# Fitting a minibinder to the loops of cytidine deaminase

The patch of cytidine deaminase covered by this binder consists mostly of loops, with a few stretches of helix and strand among them. It offers aromatic rings to pack against and backbone groups available for hydrogen bonds.

The target sequence: MTPTDSELLELAREAAQHAYAPYSDFPVGAALLFSNGRVVTGCNVENASFGLTICAERTAVTRAIISGEPNRSERPRIVAAAVVGLKAQPCYPCGACRQVLSEFGCERVIVAEHDRAHSVPFAELLPYAFGPDSL

The starting minibinder, 86 residues long: GESIAEIRAKAIKEAIKEDPLEGLILLNEILEGITQKEAKELRKELAKVISKEEAEELKELGIKYPEVSSNHKHQIFFYQLIEENQ

Here is the predicted structure of the unmutated complex.
């Protein structure tokens, strides 16, 4: 059964509770819906070195890849990515996370706006992105 | 003299005067190479020299130009910078 946008957003909210964000105190969660119906969540993981901080979407992608089928012949496809920050709304993916999502063909992003799920086509977020098909 | 954070904040302000996108690029490059403690110090010094309007503009540019914004850590930095200007 495919989760609704609101259900994906709530999964992202739950994932944010696991965040390791002692430096910013700004938890972020993500929930990725794949074309095969799988949902994988992630949260941000900060590091004392600012540049080593890992975003919620990236942790979700890495979890999805390692937990998926070995020796896959086809690229996993993301249908929707729900992203939520617990300290501010809306919380859109940043540029690197947009590139990470773009790698797997993300179709749309779901954010919280006035505490409601709001879906945005991915193309509107990354009109100048470089992806596997754009070079 | 001036701390490293003060020097960096002034350099970013000067870059913003020239082109806010260049200011964003410089800020993000600096952030990638420093510790969280240094980033907090930079944010506090930057809040002294840029306006809330300038901070909002950098945040929006980071959303609009993904090739110059690396991930949520930069957006969080801007969110906190804007809060500190209040």
């Amino acid at each position: 059964m495919t989760p609704t946008d609101s259900e994906l957003l709530e999964l992202a909210r739950e994932a944010a509770q696991h965040a390791y964000a002692p430096y910013s105190d700004f938890p972020v969660g993500a929930a990725l819906l794949f074309s095969n119906g799988r949902v994988v969540t992630g949260c941000n993981v900060e590091n004392a070195s600012f540049g080593l901080t890992i975003c919620a979407e990236r942790t979700a992608v890495t979890r999805a890849i390692i937990s998926g089928e070995p020796n896959r012949s086809e690229r996993p496809r993301i249908v929707a990515a729900a992203v939520v920050g617990l300290k501010a709304q809306p919380c859109y993916p940043c540029g690197a996370c947009r590139q990470v999502l773009s790698e797997f063909g993300c179709e749309r992003v779901i954010v919280a706006e006035h505490d409601r799920a709001h879906s945005v086509p991915f193309a509107e977020l990354l009109p100048y992105a470089f992806g596997p098909d754009s070079l | 003299g001036e701390s490293i954070a003060e020097i960096r904040a002034k350099a970013i302000k000067e870059a913003i005067k020239e082109d806010p996108l260049e200011g964003l690029i410089l800020l993000n490059e600096i952030l990638e190479g420093i510790t969280q403690k240094e980033a907090k110090e930079l944010r506090k010094e930057l809040a002294k020299v840029i306006s809330k309007e300038e901070a909002e503009e950098l945040k929006e540019l980071g959303i609009k130009y993904p090739e110059v914004s690396s991930n949520h850590k930069h957006q969080i930095f801007f969110y906190q910078l804007i809060e500190e200007n209040q």

Each step makes one substitution in the parent, meaning the best design so far. All structures and outcomes here come from computational prediction and assessment of the interface, with nothing measured.

## Helix 5 and the target's Ser24 and Phe26

The first step changes glutamine 80 to lysine, and the predicted interface is about as good as the parent's. Both side chains rest against the target's Ser24 and hydrogen bond to its backbone, so either seems able to do the job. Gln80 stays.

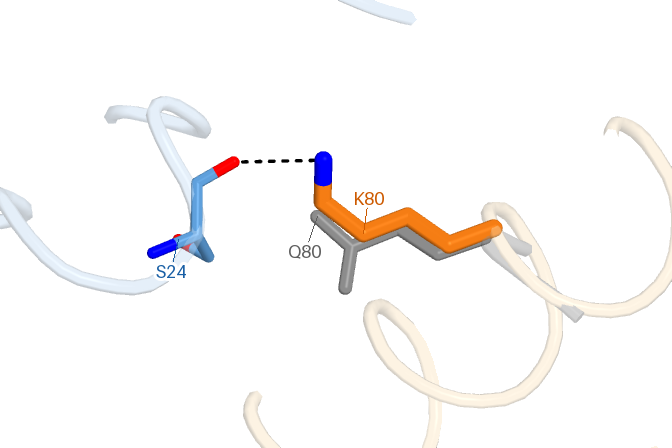
Glutamine 80 to lysine beside the target's Ser24, with the old side chain in gray, the new one in orange and the target in blue. Only one of the repeated predictions is pictured each time, with dashes for its possible hydrogen bonds; only those that persist from model to model count as bonds in the text.

One turn back along the helix, isoleucine 76 to phenylalanine brings a predicted loss in binding. Ile76 packs against the target's Phe26, whereas the phenylalanine variant cannot be placed reliably. The ring may be too bulky, but there are no dependable contacts to confirm that.

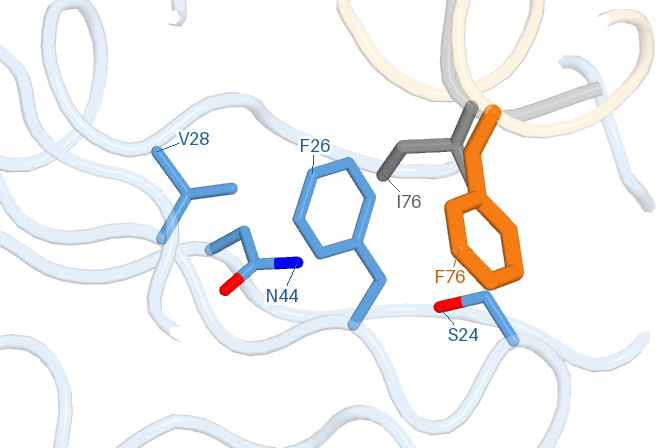
Isoleucine 76 to phenylalanine, with the target's Ser24, Phe26, Val28 and Asn44.

The tyrosine 79 to leucine variant shows essentially unchanged binding in the model. Tyr79 touches the target's Phe26 and Ala88, while leucine reaches only Phe26. Nonpolar contact with that ring may be enough here, and the parent keeps its tyrosine.

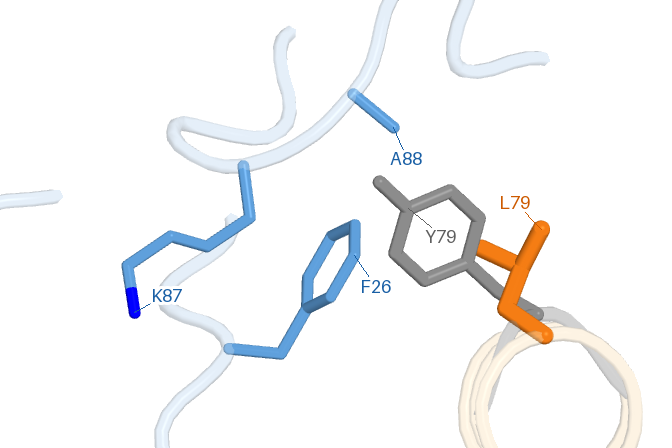
Tyrosine 79 to leucine, with the target's Phe26, Lys87 and Ala88.

## Around the target's Phe50 and the binder's nearby loop

Changing lysine 73 to leucine, also in helix 5, gives a form predicted to perform far better than the parent. Lysine lies against the target's Phe50, Gly51 and Thr53 and hydrogen bonds to the backbone of the first two. Leucine gives up those bonds and packs against the target's Glu46, Phe50 and Thr53, plausibly sparing the cost of pulling a charge out of water.

The preceding binder loop also changes partners. Ser69 gains a hydrogen bond to the backbone of the target's Gly95, and the Ser70 backbone switches from the target's Ala96 to Arg58. The binder's Asn71 moves its bond from the backbone of the target's Thr53 to that of Phe50 and leaves Cys94. These shifts may contribute to the gain, and Leu73 is carried forward.

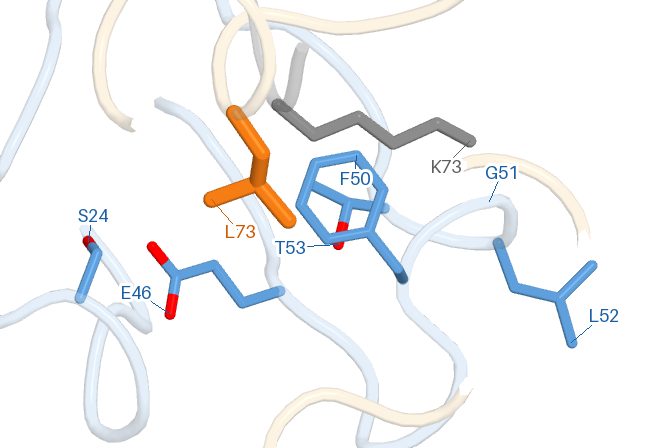
Lysine 73 to leucine, with target residues including Glu46, Phe50, Gly51 and Thr53.

For glutamine 36 to serine, in helix 3, the computed result is a loss of binding relative to the parent. Serine preserves the contact with the target's Tyr23 and the hydrogen bonds to the backbone of Asn47 and Ala48. It no longer packs against Ala48 or Phe50, which suggests that glutamine's reach matters.

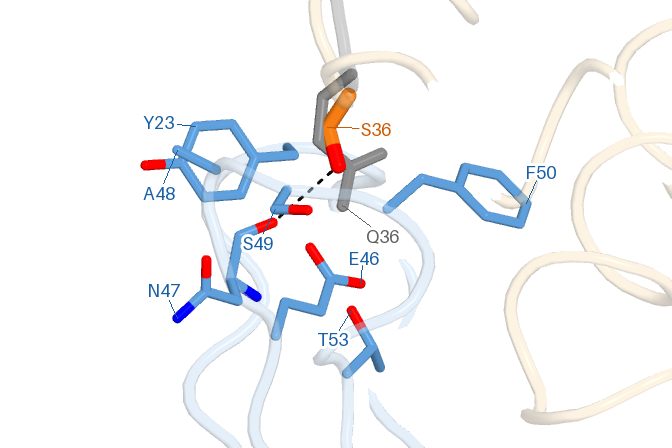
Glutamine 36 to serine, with target residues including Tyr23, Asn47, Ala48 and Phe50.

Valine 68 to alanine, in the loop before helix 5, is a predicted improvement on the parent. Neither residue makes a lasting contact with the target, so contacts do not explain the gain. A smaller side chain might let the loop settle more easily. Ala68 joins Leu73 in the new parent.

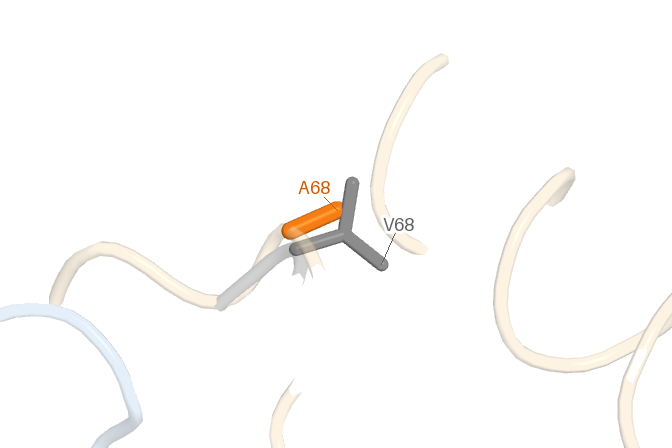
Valine 68 to alanine, with no target residue near enough to be drawn.

With alanine 39 to tyrosine, in helix 3, the predicted interface is far worse than the parent's. Both residues touch the target's Phe50, so the large ring finds no new partner. A likely reading is that a space suited to a methyl group cannot comfortably hold tyrosine.

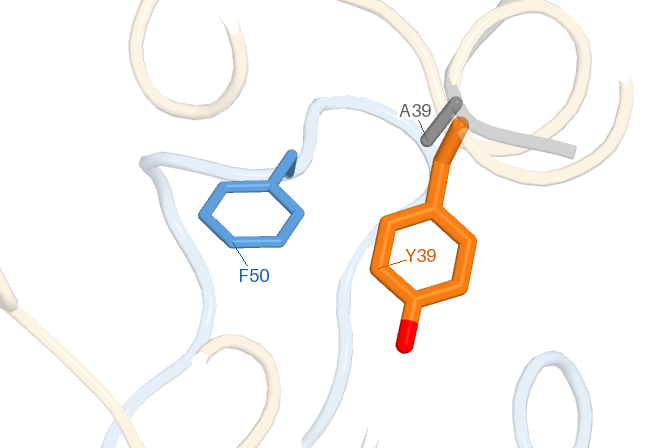
Alanine 39 to tyrosine, beside the target's Phe50.

In helix 5, the modelled outcome of histidine 74 to tyrosine is a loss. Either ring sits against the target's Phe50, and the binder's Asn71 even regains its bond to the backbone of the target's Thr53. The contacts offer no clear cause, though the larger ring may fit less well.

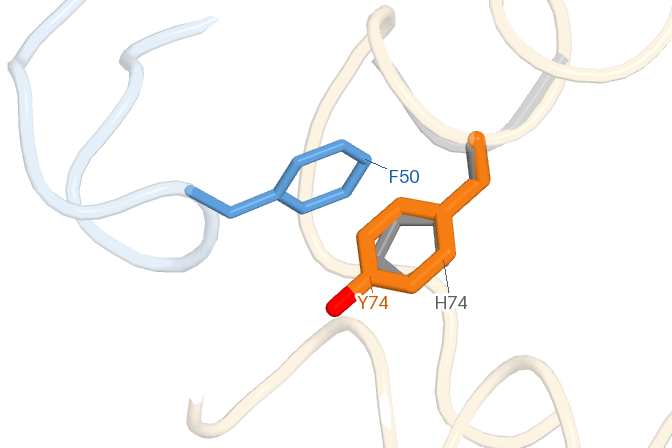
Histidine 74 to tyrosine, beside the target's Phe50.

The leucine 73 to alanine variant shows poorer predicted binding. Alanine still touches the target's Phe50 but loses Glu46 and Thr53. Leucine's value therefore seems to include filling this space, beyond simply being uncharged.

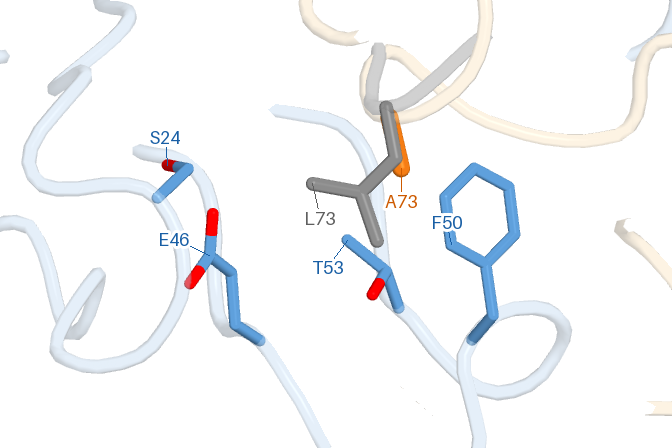
Leucine 73 to alanine, with the target's Ser24, Glu46, Phe50 and Thr53.

The glutamine 36 to histidine form is expected to perform far worse than the parent. Like glutamine, histidine meets the target's Tyr23, Ala48 and Phe50 and bonds to the backbone of Asn47 and Ala48. These matching contacts leave the loss unexplained, although a rigid ring might make them only with strain.

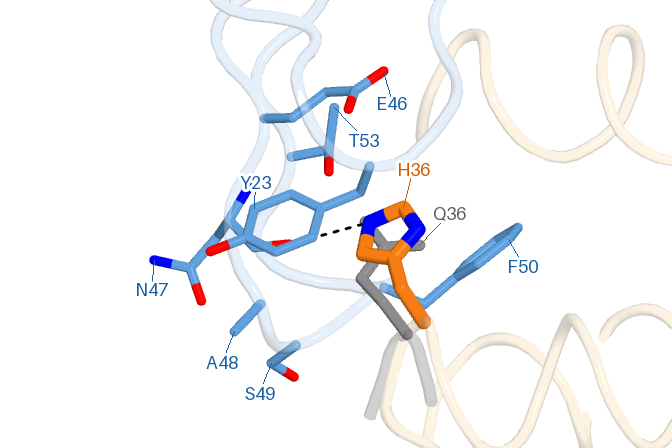
Glutamine 36 to histidine, with target residues including Tyr23, Asn47, Ala48 and Phe50.

For leucine 31 to alanine, in helix 2, computed binding is about level with the parent's. Alanine maintains the contact with the target's Phe50, so leucine's extra bulk appears dispensable. With no clear gain, Leu31 stays.

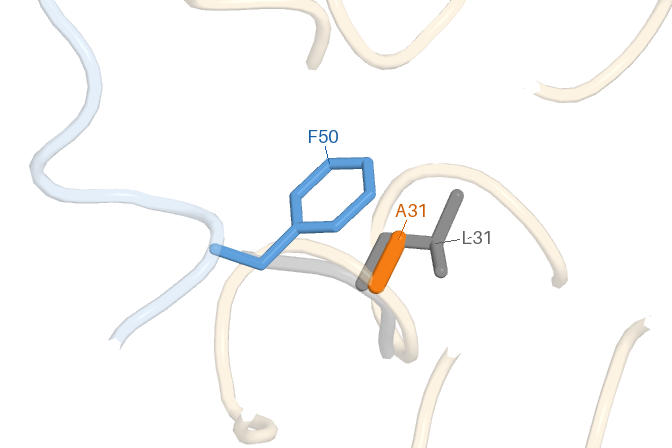
Leucine 31 to alanine, beside the target's Phe50.

Leucine 31 to glutamate is a large predicted regression from the parent. Glutamate also touches the target's Phe50, but contacts shift elsewhere. The binder's Gln36 gains a bond to the target's Thr53, and the binder's Arg43 meets Phe50. Meanwhile, the binder's Ser69, His72 and Tyr79 lose hydrogen bonds to the target backbone at Gly95, Ala56 and Gln89, respectively. Since alanine is tolerated, the probable trouble is a negative charge pressed against a nonpolar ring.

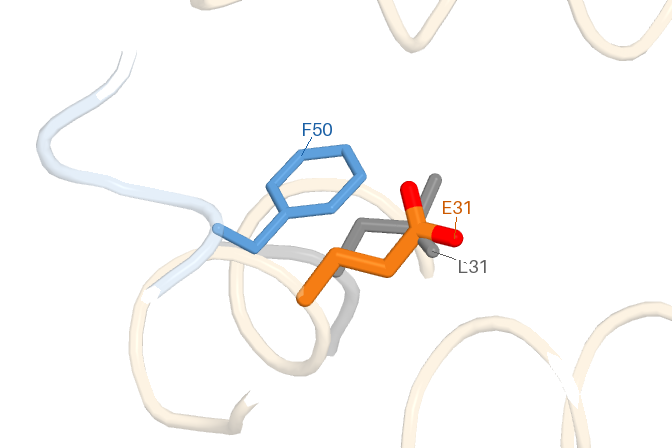
Leucine 31 to glutamate, beside the target's Phe50.

## Helix 4 and the loop leading to helix 5

With lysine 64 to valine, in helix 4, the predicted interface roughly equals the parent's. Lysine only grazes the target's Pro127, and valine has no persistent partner on the target. Little seems to depend on this peripheral position, and the substitution is not kept.

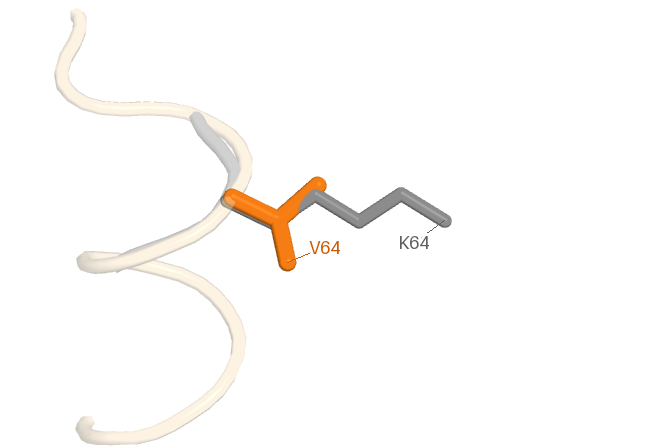
Lysine 64 to valine, with no target residue close enough to appear.

Serine 70 to threonine produces no real change in modelled binding. The backbone hydrogen bond to the target's Arg58 survives, and threonine adds contact with the target's Ala96. The binder's Pro66 and His72 also pick up packing against the target's Pro127 and Ala56, respectively. Added contacts need not make a better design, and Ser70 stays.

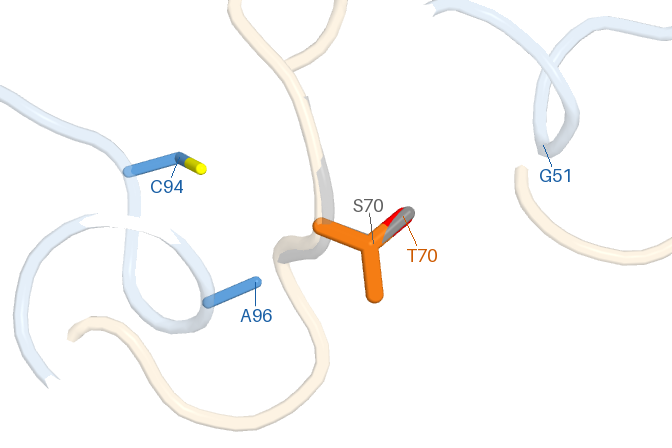
Serine 70 to threonine, with the target's Gly51, Cys94 and Ala96.

The asparagine 71 to phenylalanine variant shows far poorer predicted binding. Asparagine hydrogen bonds to the backbone of the target's Phe50 and rests on Thr53. Phenylalanine lies against Phe50 and Gly51, but its ring cannot supply that bond.

Nearby, the binder's Pro66 trades the target's Gly95 and Arg98 for Leu126, and the binder's Ser69 loses its bond to Gly95. The binder's Gln75 gains packing against the target's Tyr92. Together, these changes suggest that replacing a small polar anchor with a bulky ring displaces the loop.

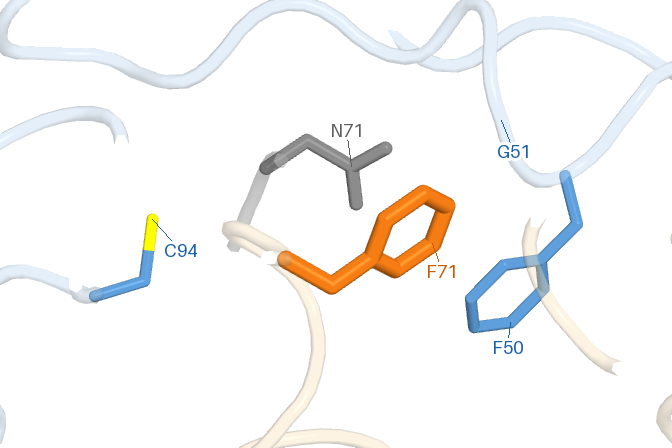
Asparagine 71 to phenylalanine, with the old binder laid onto the new pose beside the target's Phe50, Gly51 and Cys94.

## The binder's position 76 against the target's Phe26

The isoleucine 76 to valine form performs on a par with the parent in the prediction. Both are branched, nonpolar residues that contact the target's Phe26, so being one carbon shorter apparently costs little. The parent retains Ile76.

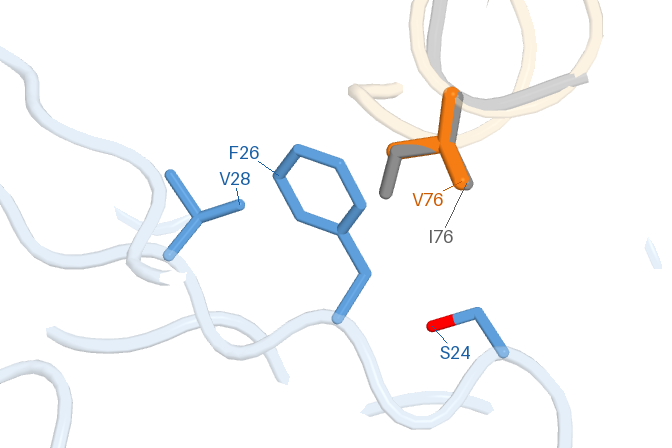
Isoleucine 76 to valine, with the target's Ser24, Phe26 and Val28.

Isoleucine 76 to glutamate is a large computed setback relative to the parent. Glutamate keeps the contact with the target's Phe26 and adds a hydrogen bond to Ser24, but it sits close to the target's Glu46. Repulsion between the two acids, along with the cost of burying a charge, probably outweighs the new bond.

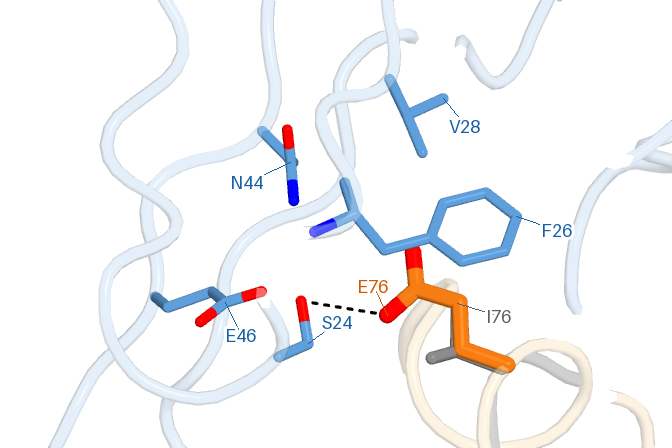
Isoleucine 76 to glutamate, with the target's Ser24, Phe26, Val28, Asn44 and Glu46.

## What this surface asks of a binder

The best design combines lysine 73 to leucine with valine 68 to alanine. It is predicted to bind far better than the starting design, and its interface is modelled with confidence.

Its sequence: GESIAEIRAKAIKEAIKEDPLEGLILLNEILEGITQKEAKELRKELAKVISKEEAEELKELGIKYPEASSNHLHQIFFYQLIEENQ

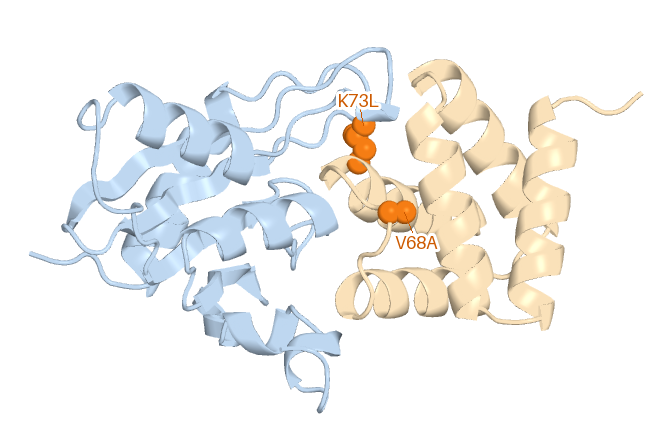
The whole final complex, with the target in pale blue, the binder in pale orange and the substituted side chains, Leu73 and Ala68, as orange spheres.

The predictions favor a close, uncharged fit around the target's Phe50. On the binder, that means leucine over lysine or alanine at 73, alanine over tyrosine at 39, and histidine over tyrosine at 74. Position 31 accepts leucine or alanine but fares badly with glutamate. Facing the target's Phe26, binder position 76 does best with isoleucine or valine, while 79 accepts tyrosine or leucine and nearby 80 accepts glutamine or lysine.

They also favor amide side chains at the binder's Gln36 and Asn71, both of which bond to the target backbone, and alanine over valine at 68, away from direct contact. The binder's His72 reaches the target's Val28, Cys55, Ala56 and Glu57, though no substitution tests its importance. The choices to avoid, according to these models, are large aromatic rings at binder positions 39, 71, 74 and 76, serine or histidine at 36, and acidic side chains at 31 and 76, beside the target's two phenylalanines.